The target was shikimate kinase from Pseudomonadota: MTAKNIIIVGITGVGKTTIGKVLSEKLDKQFIDLDKYIEVSCGVDIPTIFELEGEQGFRDRESLALKQVISQNDNYVLSLGGGCVIRAENRQIITRSNNLVLQLIADLKVIVERLVKSPNKRPLLANQDIQQKIENLFNERKEFYDAVSDLTVNTTNLKPAQVVSKVEQYL

The starting binder was a nanobody, numbered sequentially along its chain: EVQLVESGGGLVQAGESLRLSCAASGSIGYIYAMGWYRQPPGKQREGVAAIPYFGSANYAESVKGRFAISKANAKNTVYLQMNSLRPEDTAVYYCKVVTSDGDYWGQGTQVTVSS

In silico complex, binder last:
């Protein structure tokens, strides 16, 4: 039985948006990016939300957005922000029976390279801090990613099409 | 292909009303928001109103209380009701749709308000 909905989790820079778009096209599902949904709903980008309302304010909006998207849509691939799994209430929603939860992982060196090459991803901290920051975030969240995931795919040496093929084989 | 078809523009006198519509067709992906922008003569394009899929409609200060944005999701259509029109509302009005596949713009419809 093929899951009707796919939810993609993983740390920032692991390729959730790229993989999500390719997967949604292959499976004839709509692609939804929760971070984009939040930004459009608020009318400002996520860094501005953090500046004005703090991390707690952003997490409240993130939880609300997750509930809205899942309750009002069907047949989707949904990409979550890297911190969406932190709240237990979000994990309960994510793991509902209609969802296949796909965790993407990659070697930290690959993640850092992807983030540095992104035209719109300039770290606010010193360049040597980005690798340590990503490692710390992943270590803090690994338990939560593992707890919600039905399938984990390491993307370190895979092109997007190869990742999609692994997901298709599991379905 | 995605097409945005705007209609409802025209020439009216100050104090009158117009209703703009914009229908999106084609393979358009997930719609995050729809909205209206305008370009007054000799000026840059500016935001007028936007309605996200969820959340409250937003308006430019100059049109609050006079303009109302609404949508019909089943038709992928957004509307702009423009009441109490003023000569300074004269502009080409553009529909914008923000989607998972990118942002799309209509061709524009002229609204002219004479005094």
């Amino acid at each position: 039985m093929t899951a009707k909905n796919i939810i993609i989790v993983g740390i920032t820079g692991v390729g959730k948006t790229t993989i999500g778009k390719v997967l949604s096209e292959k499976l004839d599902k709509q692609f939804i990016d929760l971070d984009k949904y939040i930004e459009v709903s608020c009318g400002v980008d996520i860094p501005t939300i953090f500046e004005l309302e703090g991390e707690q304010g952003f997490r409240d909006r993130e939880s609300l957005a997750l509930k809205q998207v899942i309750s009002q849509n069907d047949n989707y691939v949904l990409s979550l922000g890297g911190g969406c799994v932190i709240r237990a209430e979000n994990r309960q929603i994510i793991t509902r029976s209609n969802n296949l939860v796909l965790q993407l992982i990659a070697d930290l060196k690959v993640i850092v390279e992807r983030l540095v090459k992104s035209p719109n991803k300039r770290p606010l901290l010193a360049n040597q801090d980005i690798q340590q920051k990503i490692e710390n975030l992943f270590n803090e969240r690994k338990e939560f990613y593992d707890a919600v995931s039905d399938l984990t795919v390491n993307t370190t040496n895979l092109k997007p099409a190869q990742v999609v093929s692994k997901v298709e084989q599991y379905l | 292909e995605v097409q945005l078809v705007e209609s409802g523009g025209g020439l009216v006198q100050a104090g009158e009303s117009l209703r703009l519509s914009c229908a999106a067709s084609g393979s358009i992906g997930y719609i995050y928001a729809m909205g209206w922008y305008r370009q007054p003569p000799g000026k840059q394009r500016e935001g007028v109103a936007a309605i996200p899929y969820f959340g409250s409609a937003n308006y430019a200060e100059s049109v609050k209380g006079r303009f109302a944005i609404s949508k019909a999701n089943a038709k992928n259509t957004v509307y702009l009701q423009m009441n109490s029109l003023r000569p300074e509302d004269t502009a080409v009005y553009y529909c914008k749709v923000v989607t998972s596949d990118g942002d799309y713009w209509g061709q524009g419809t002229q609204v002219t308000v004479s005094s």

All structures and outcomes below were computed predictions, not measurements.

In the first trial, binding was evaluated for arginine in place of binder Pro52, lysine in place of Tyr53 and threonine in place of Val98, which together greatly hurt predicted binding. In CDR2, Pro52 had rested against target Ser41, while the other two residues had only grazed the target. The variant could not be placed reliably, so the starting design remained the current lead.

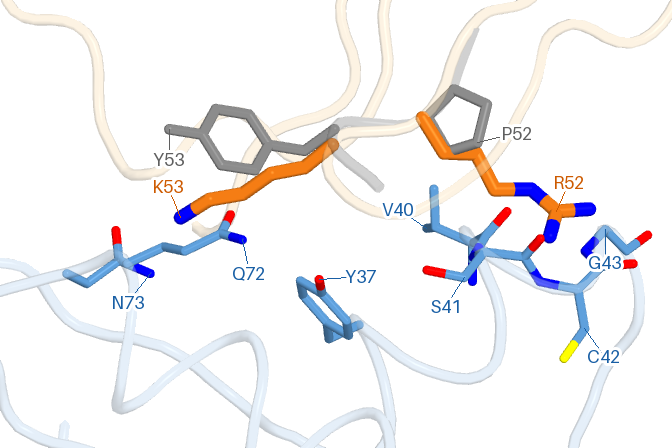
Arginine and lysine in place of Pro52 and Tyr53, overlaid on the earlier pose, with old side chains gray, new ones orange and target residues, including Ser41 and Gln72, blue. Throughout, dashed lines are the polar contacts of just the one model drawn; some don't hold up in repeat predictions, and the text doesn't count them.

Phenylalanine in place of Tyr30, asparagine in place of Phe54 and proline in place of Val98 were together predicted to strengthen binding. In CDR1, Phe30 kept the packing against target Ile32 and Tyr37, suggesting that the hydroxyl was dispensable. Phe54 had contacted target Tyr37, Ser41, Gln68 and Gln72, whereas Asn54 hydrogen-bonded to both glutamines. Pro98 in CDR3 settled against target Val40. Elsewhere, binder Tyr53 gained a hydrogen bond to target Asn73, and binder Asp103 a salt bridge to target Lys36. No edit could be credited alone, and all were carried forward.

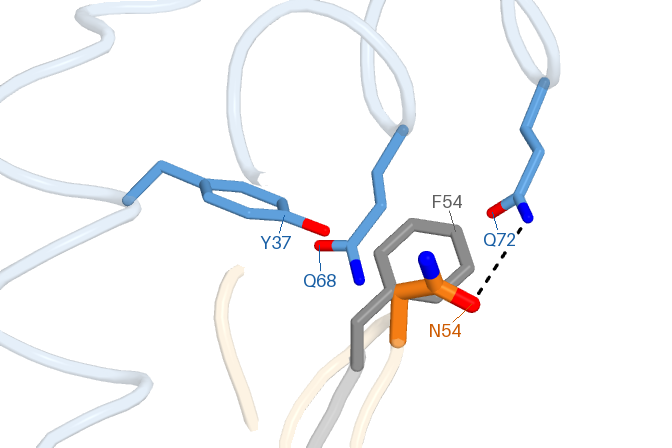
Asparagine in place of Phe54, with target Tyr37, Gln68 and Gln72.

Aspartate in place of Tyr53 and valine in place of Pro98 were compared with the current lead, and the predicted advantage went to the variant. Tyr53 had packed against target Tyr37 and hydrogen-bonded to Asn73 and the Gln72 backbone. Asp53 kept the packing and bonded to Tyr37 instead, a pairing that suits a carboxylate and a phenol. This may have outweighed looser contact at position 98 and the loss of the Asp103 salt bridge and the Asn54 bond to target Gln72. Both edits were kept.

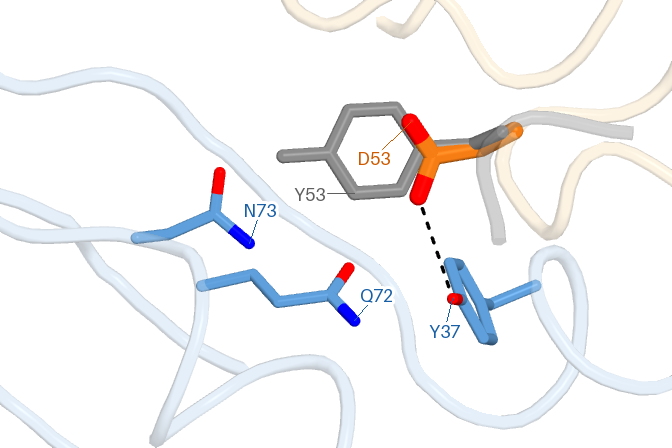
Aspartate in place of Tyr53, with target Tyr37, Gln72 and Asn73.

Histidine in place of Phe30 and aspartate in place of Ser100 were evaluated next and severely hurt modelled binding. Phe30 had covered target Ile32 and Tyr37, and Ser100 in CDR3 had hydrogen-bonded to the backbone of target Phe31. Added polarity may have suited this hydrophobic patch poorly, but no dependable pose emerged.

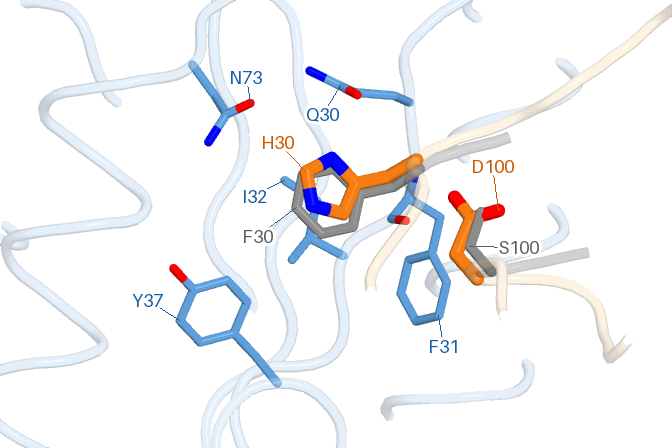
Histidine and aspartate in place of Phe30 and Ser100, overlaid on the earlier pose near target Phe31, Ile32 and Tyr37.

The prediction for isoleucine in place of Phe30 with leucine in place of Asn54 was much weaker binding, with no settled placement. Asn54 had only brushed the target in the current lead, so losing the ring against target Ile32 and Tyr37 was a plausible cause. Neither edit was kept.

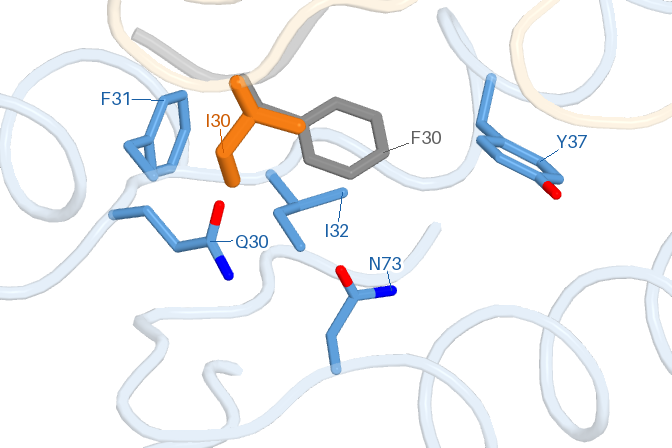
Isoleucine in place of Phe30, overlaid on the earlier pose near target Ile32 and Tyr37.

Set against the current lead, asparagine in place of Asp101 had the advantage in predicted binding and was adopted. The edit removed a negative charge from CDR3, but neither residue touched the target consistently, so the contacts did not explain the gain.

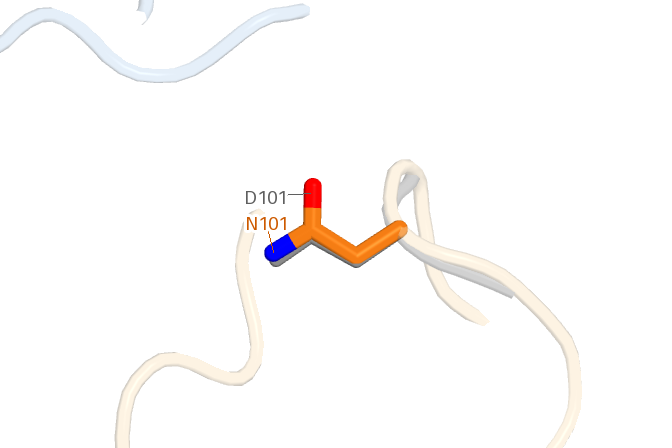
Asparagine in place of Asp101, with no target residue close enough to draw.

Binding was evaluated for phenylalanine in place of Asn54 and alanine in place of Ser56, which together were predicted to help. Where Asn54 had made only glancing contact, the restored ring lay against target Tyr37, Leu64 and Gln68, and the Phe54 backbone hydrogen-bonded to target Ser41. Position 56 made no steady contact before or after. Burial of the ring was the likelier explanation, although it was not isolated. Both edits entered the current lead.

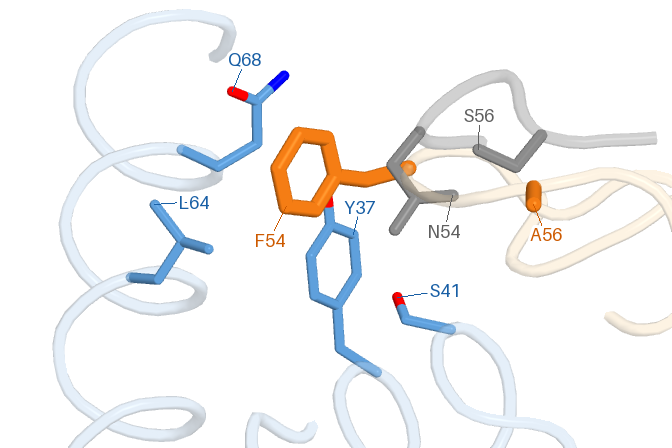
Phenylalanine and alanine in place of Asn54 and Ser56, with target Tyr37, Ser41, Leu64 and Gln68.

Methionine in place of Phe30 with leucine in place of Ala33 was expected to weaken binding sharply, and gave no reliable complex. Flexible methionine may have replaced the flat ring poorly against target Ile32 and Tyr37, or leucine may have crowded the spot where Ala33 grazed target Val40.

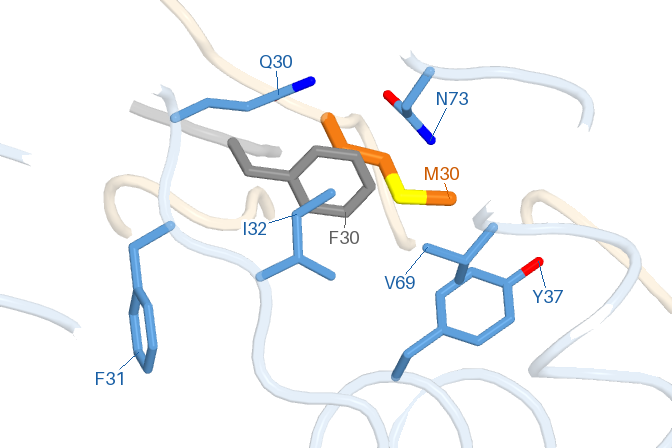
Methionine in place of Phe30, with target Phe31, Ile32 and Tyr37.

Arginine in place of Pro52 and threonine in place of Asp53 were compared with the current lead, which kept a large predicted advantage. Pro52 had fitted against target Val40 and Ser41, and Asp53 had bonded to target Tyr37. The variant's pose was unresolved, as in the earlier trial containing Arg52, hinting that a long charged chain could not stand in for compact, rigid proline.

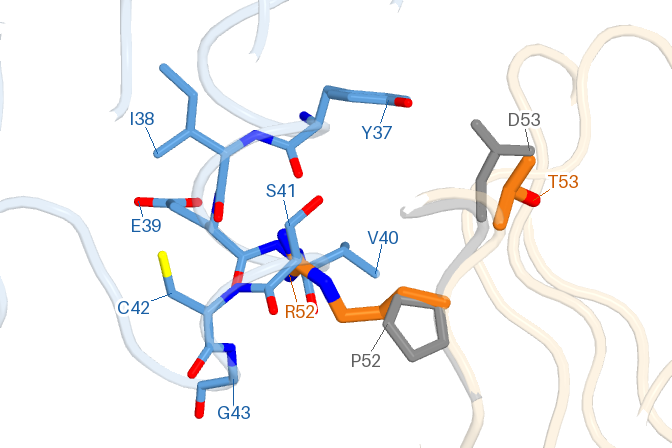
Arginine and threonine in place of Pro52 and Asp53, overlaid on the earlier pose near target Tyr37, Val40 and Ser41.

Proline in place of both Ala33 and Phe54 was evaluated and badly hurt computed binding, leaving no trustworthy pose. The edits removed the ring that had met target Tyr37, Leu64 and Gln68. Proline also restricts the backbone and lacks an amide hydrogen, so either loop may have been distorted.

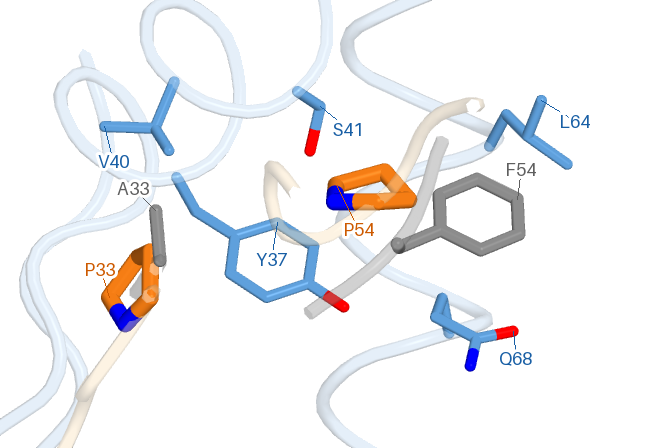
Prolines in place of Ala33 and Phe54, overlaid on the earlier pose near target Tyr37, Val40, Ser41 and Leu64.

Arginine in place of Phe30 with valine in place of Asp53 was predicted to weaken binding greatly. New contacts could not be assigned, but arginine brought charge to the position facing target Ile32, and valine's side chain could not hydrogen-bond to target Tyr37.

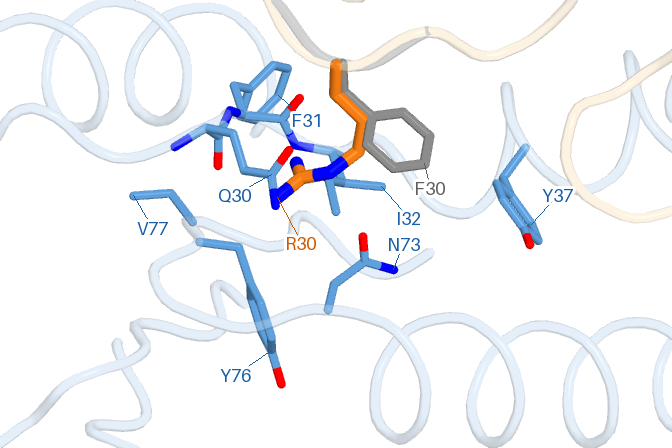
Arginine in place of Phe30, overlaid on the earlier pose near target Ile32 and Tyr37.

Against isoleucine in place of Phe30 and phenylalanine in place of Asp53, the current lead held a wide advantage in modelled binding. The variant had no clear docking position. Hydrophobic bulk apparently did not substitute for the ring and carboxylate that had both engaged target Tyr37.

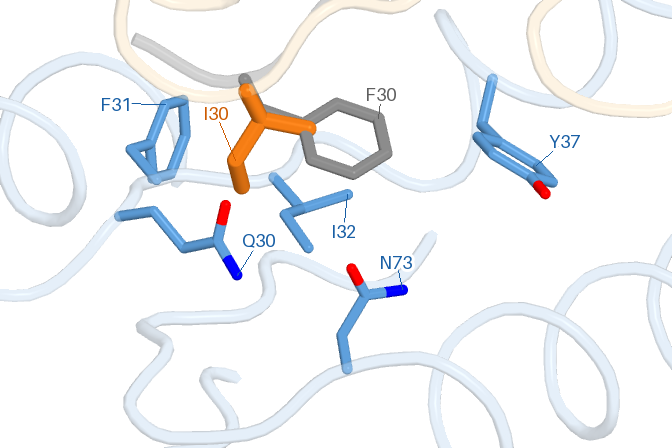
Isoleucine in place of Phe30, overlaid on the earlier pose beside target Phe31, Ile32 and Tyr37.

Binding was evaluated for asparagine in place of both Phe30 and Asp53, which was predicted to hurt it severely and yielded no credible pose. Asn53 could in principle still bond to target Tyr37, which pointed toward lost packing at position 30, although the edits were not separated.

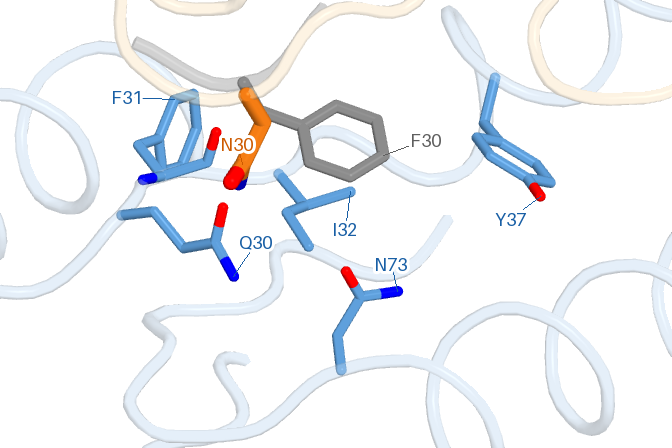
Asparagine in place of Phe30, overlaid on the earlier pose near target Ile32 and Tyr37.

Aspartate in place of Gly55, a lone CDR2 edit, was expected to make binding far weaker. Gly55 had lightly touched target Ser41, whereas Asp55 made no lasting contact. Binder Pro52 lost its packing against target Val40, and Phe54 its backbone bond to target Ser41, suggesting that the loop had shifted.

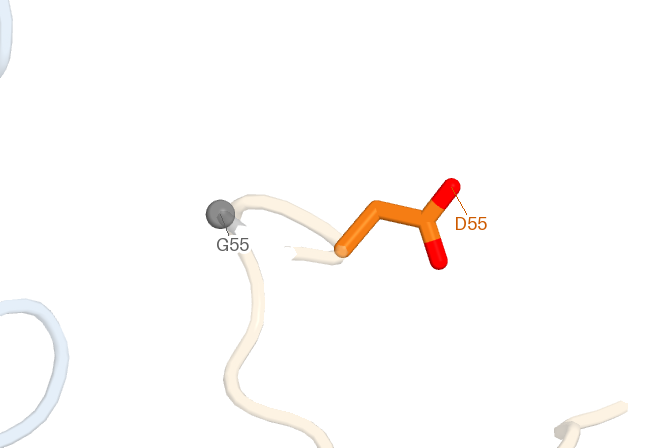
Aspartate in place of Gly55, with the old binder overlaid on the new pose and no target residue close enough to draw.

Isoleucine in place of Tyr32 and aspartate in place of Ser100 were compared with the current lead, which stayed far ahead in predicted binding. Tyr32 in CDR1 had hydrogen-bonded to the backbone of target Asp33 and lain against Lys36, Tyr37 and Val40, while Ser100 had only skimmed target Lys21 and Phe31. The variant could not be placed with confidence, perhaps because isoleucine offered neither ring nor hydroxyl.

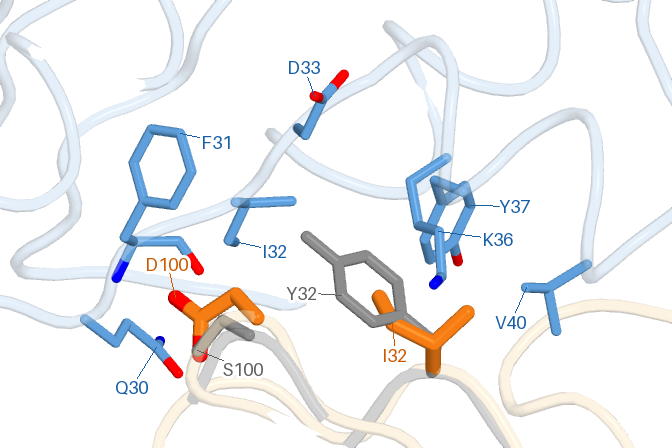
Isoleucine and aspartate in place of Tyr32 and Ser100, overlaid on the earlier pose near target Phe31, Asp33, Lys36 and Tyr37.

Threonine in place of Gly55 was evaluated alone and greatly hurt modelled binding. Thr55 gained a hydrogen bond to the backbone of target Ser41, and binder Phe54 gained packing against that residue. However, the same Pro52 packing and Phe54 backbone bond were lost as with aspartate, and these apparently mattered more.

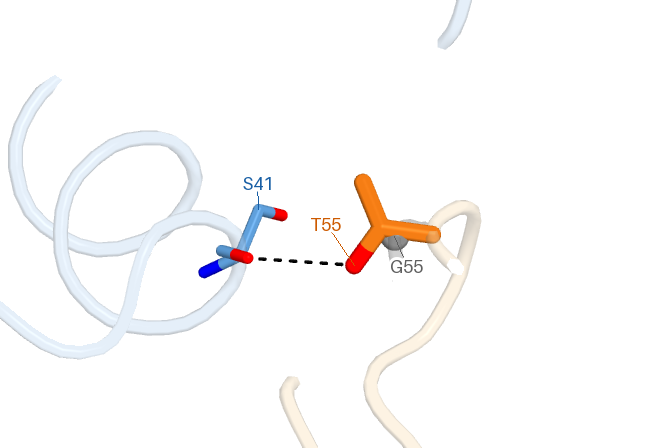
Threonine in place of Gly55, with target Ser41.

The prediction for glycine in place of Asp53 with arginine in place of Gly55 was far weaker binding. Arg55 hydrogen-bonded to the backbones of target Ser41 and Cys42, and Phe54 reached target Gln72, but Gly53 gave up the contacts with target Tyr37. Pro52 lost its packing against target Ser41, and the Phe54 backbone bond disappeared again. The loop's fit therefore seemed to depend on glycine's small size or backbone freedom at position 55.

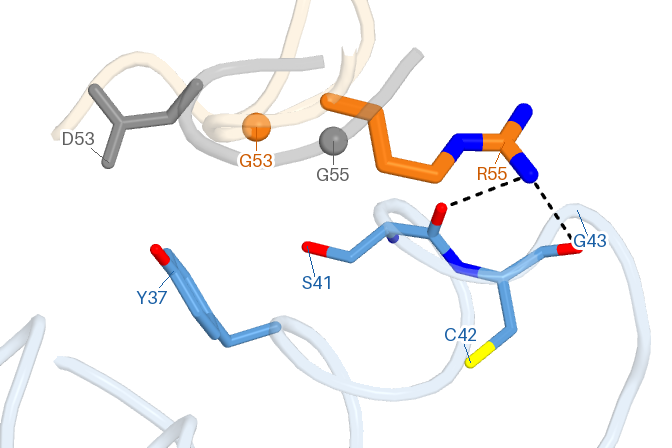
Glycine and arginine in place of Asp53 and Gly55, with target Tyr37, Ser41 and Cys42.

The best design came from the seventh trial and differed from the start by Phe30, Asp53, Ala56 and Asn101. It had a confidently modelled interface and far better predicted binding than the starting design.

Its sequence was: EVQLVESGGGLVQAGESLRLSCAASGSIGFIYAMGWYRQPPGKQREGVAAIPDFGAANYAESVKGRFAISKANAKNTVYLQMNSLRPEDTAVYYCKVVTSNGDYWGQGTQVTVSS

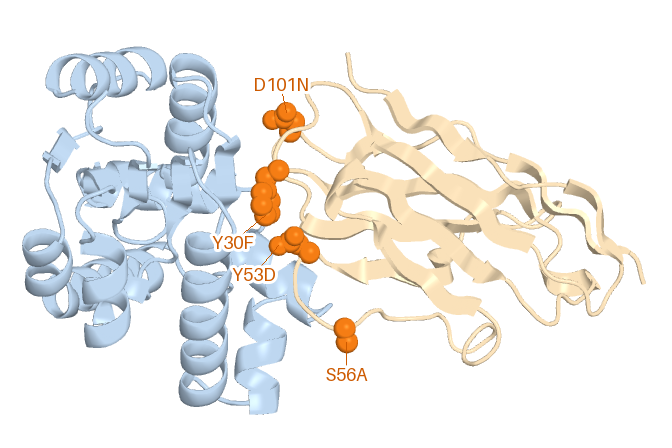
The final complex, with the target pale blue, the binder pale orange and side chains that differ from the start as orange spheres.

Overall, the predictions favored a binder that surrounded target Tyr37, on a helix, with CDR1 and CDR2. In CDR1, this meant phenylalanine or tyrosine at position 30 against target Ile32 and Tyr37, and tyrosine at 32 to pack along the helix and bond to the target Asp33 backbone. In CDR2, it meant compact proline at 52 against target Val40 and Ser41, aspartate at 53 to bond to target Tyr37, and phenylalanine at 54 against target Tyr37, Leu64 and Gln68. These preferences were inferred from contacts and combined edits, whereas single edits supported glycine at 55 and asparagine over aspartate at 101. The predictions disfavored variants with aliphatic or strongly polar residues at 30, arginine at 52, aspartate at 100 or replacements for Ala33, though always alongside other edits. Every side chain tried at 55 was disfavored, even those that added hydrogen bonds.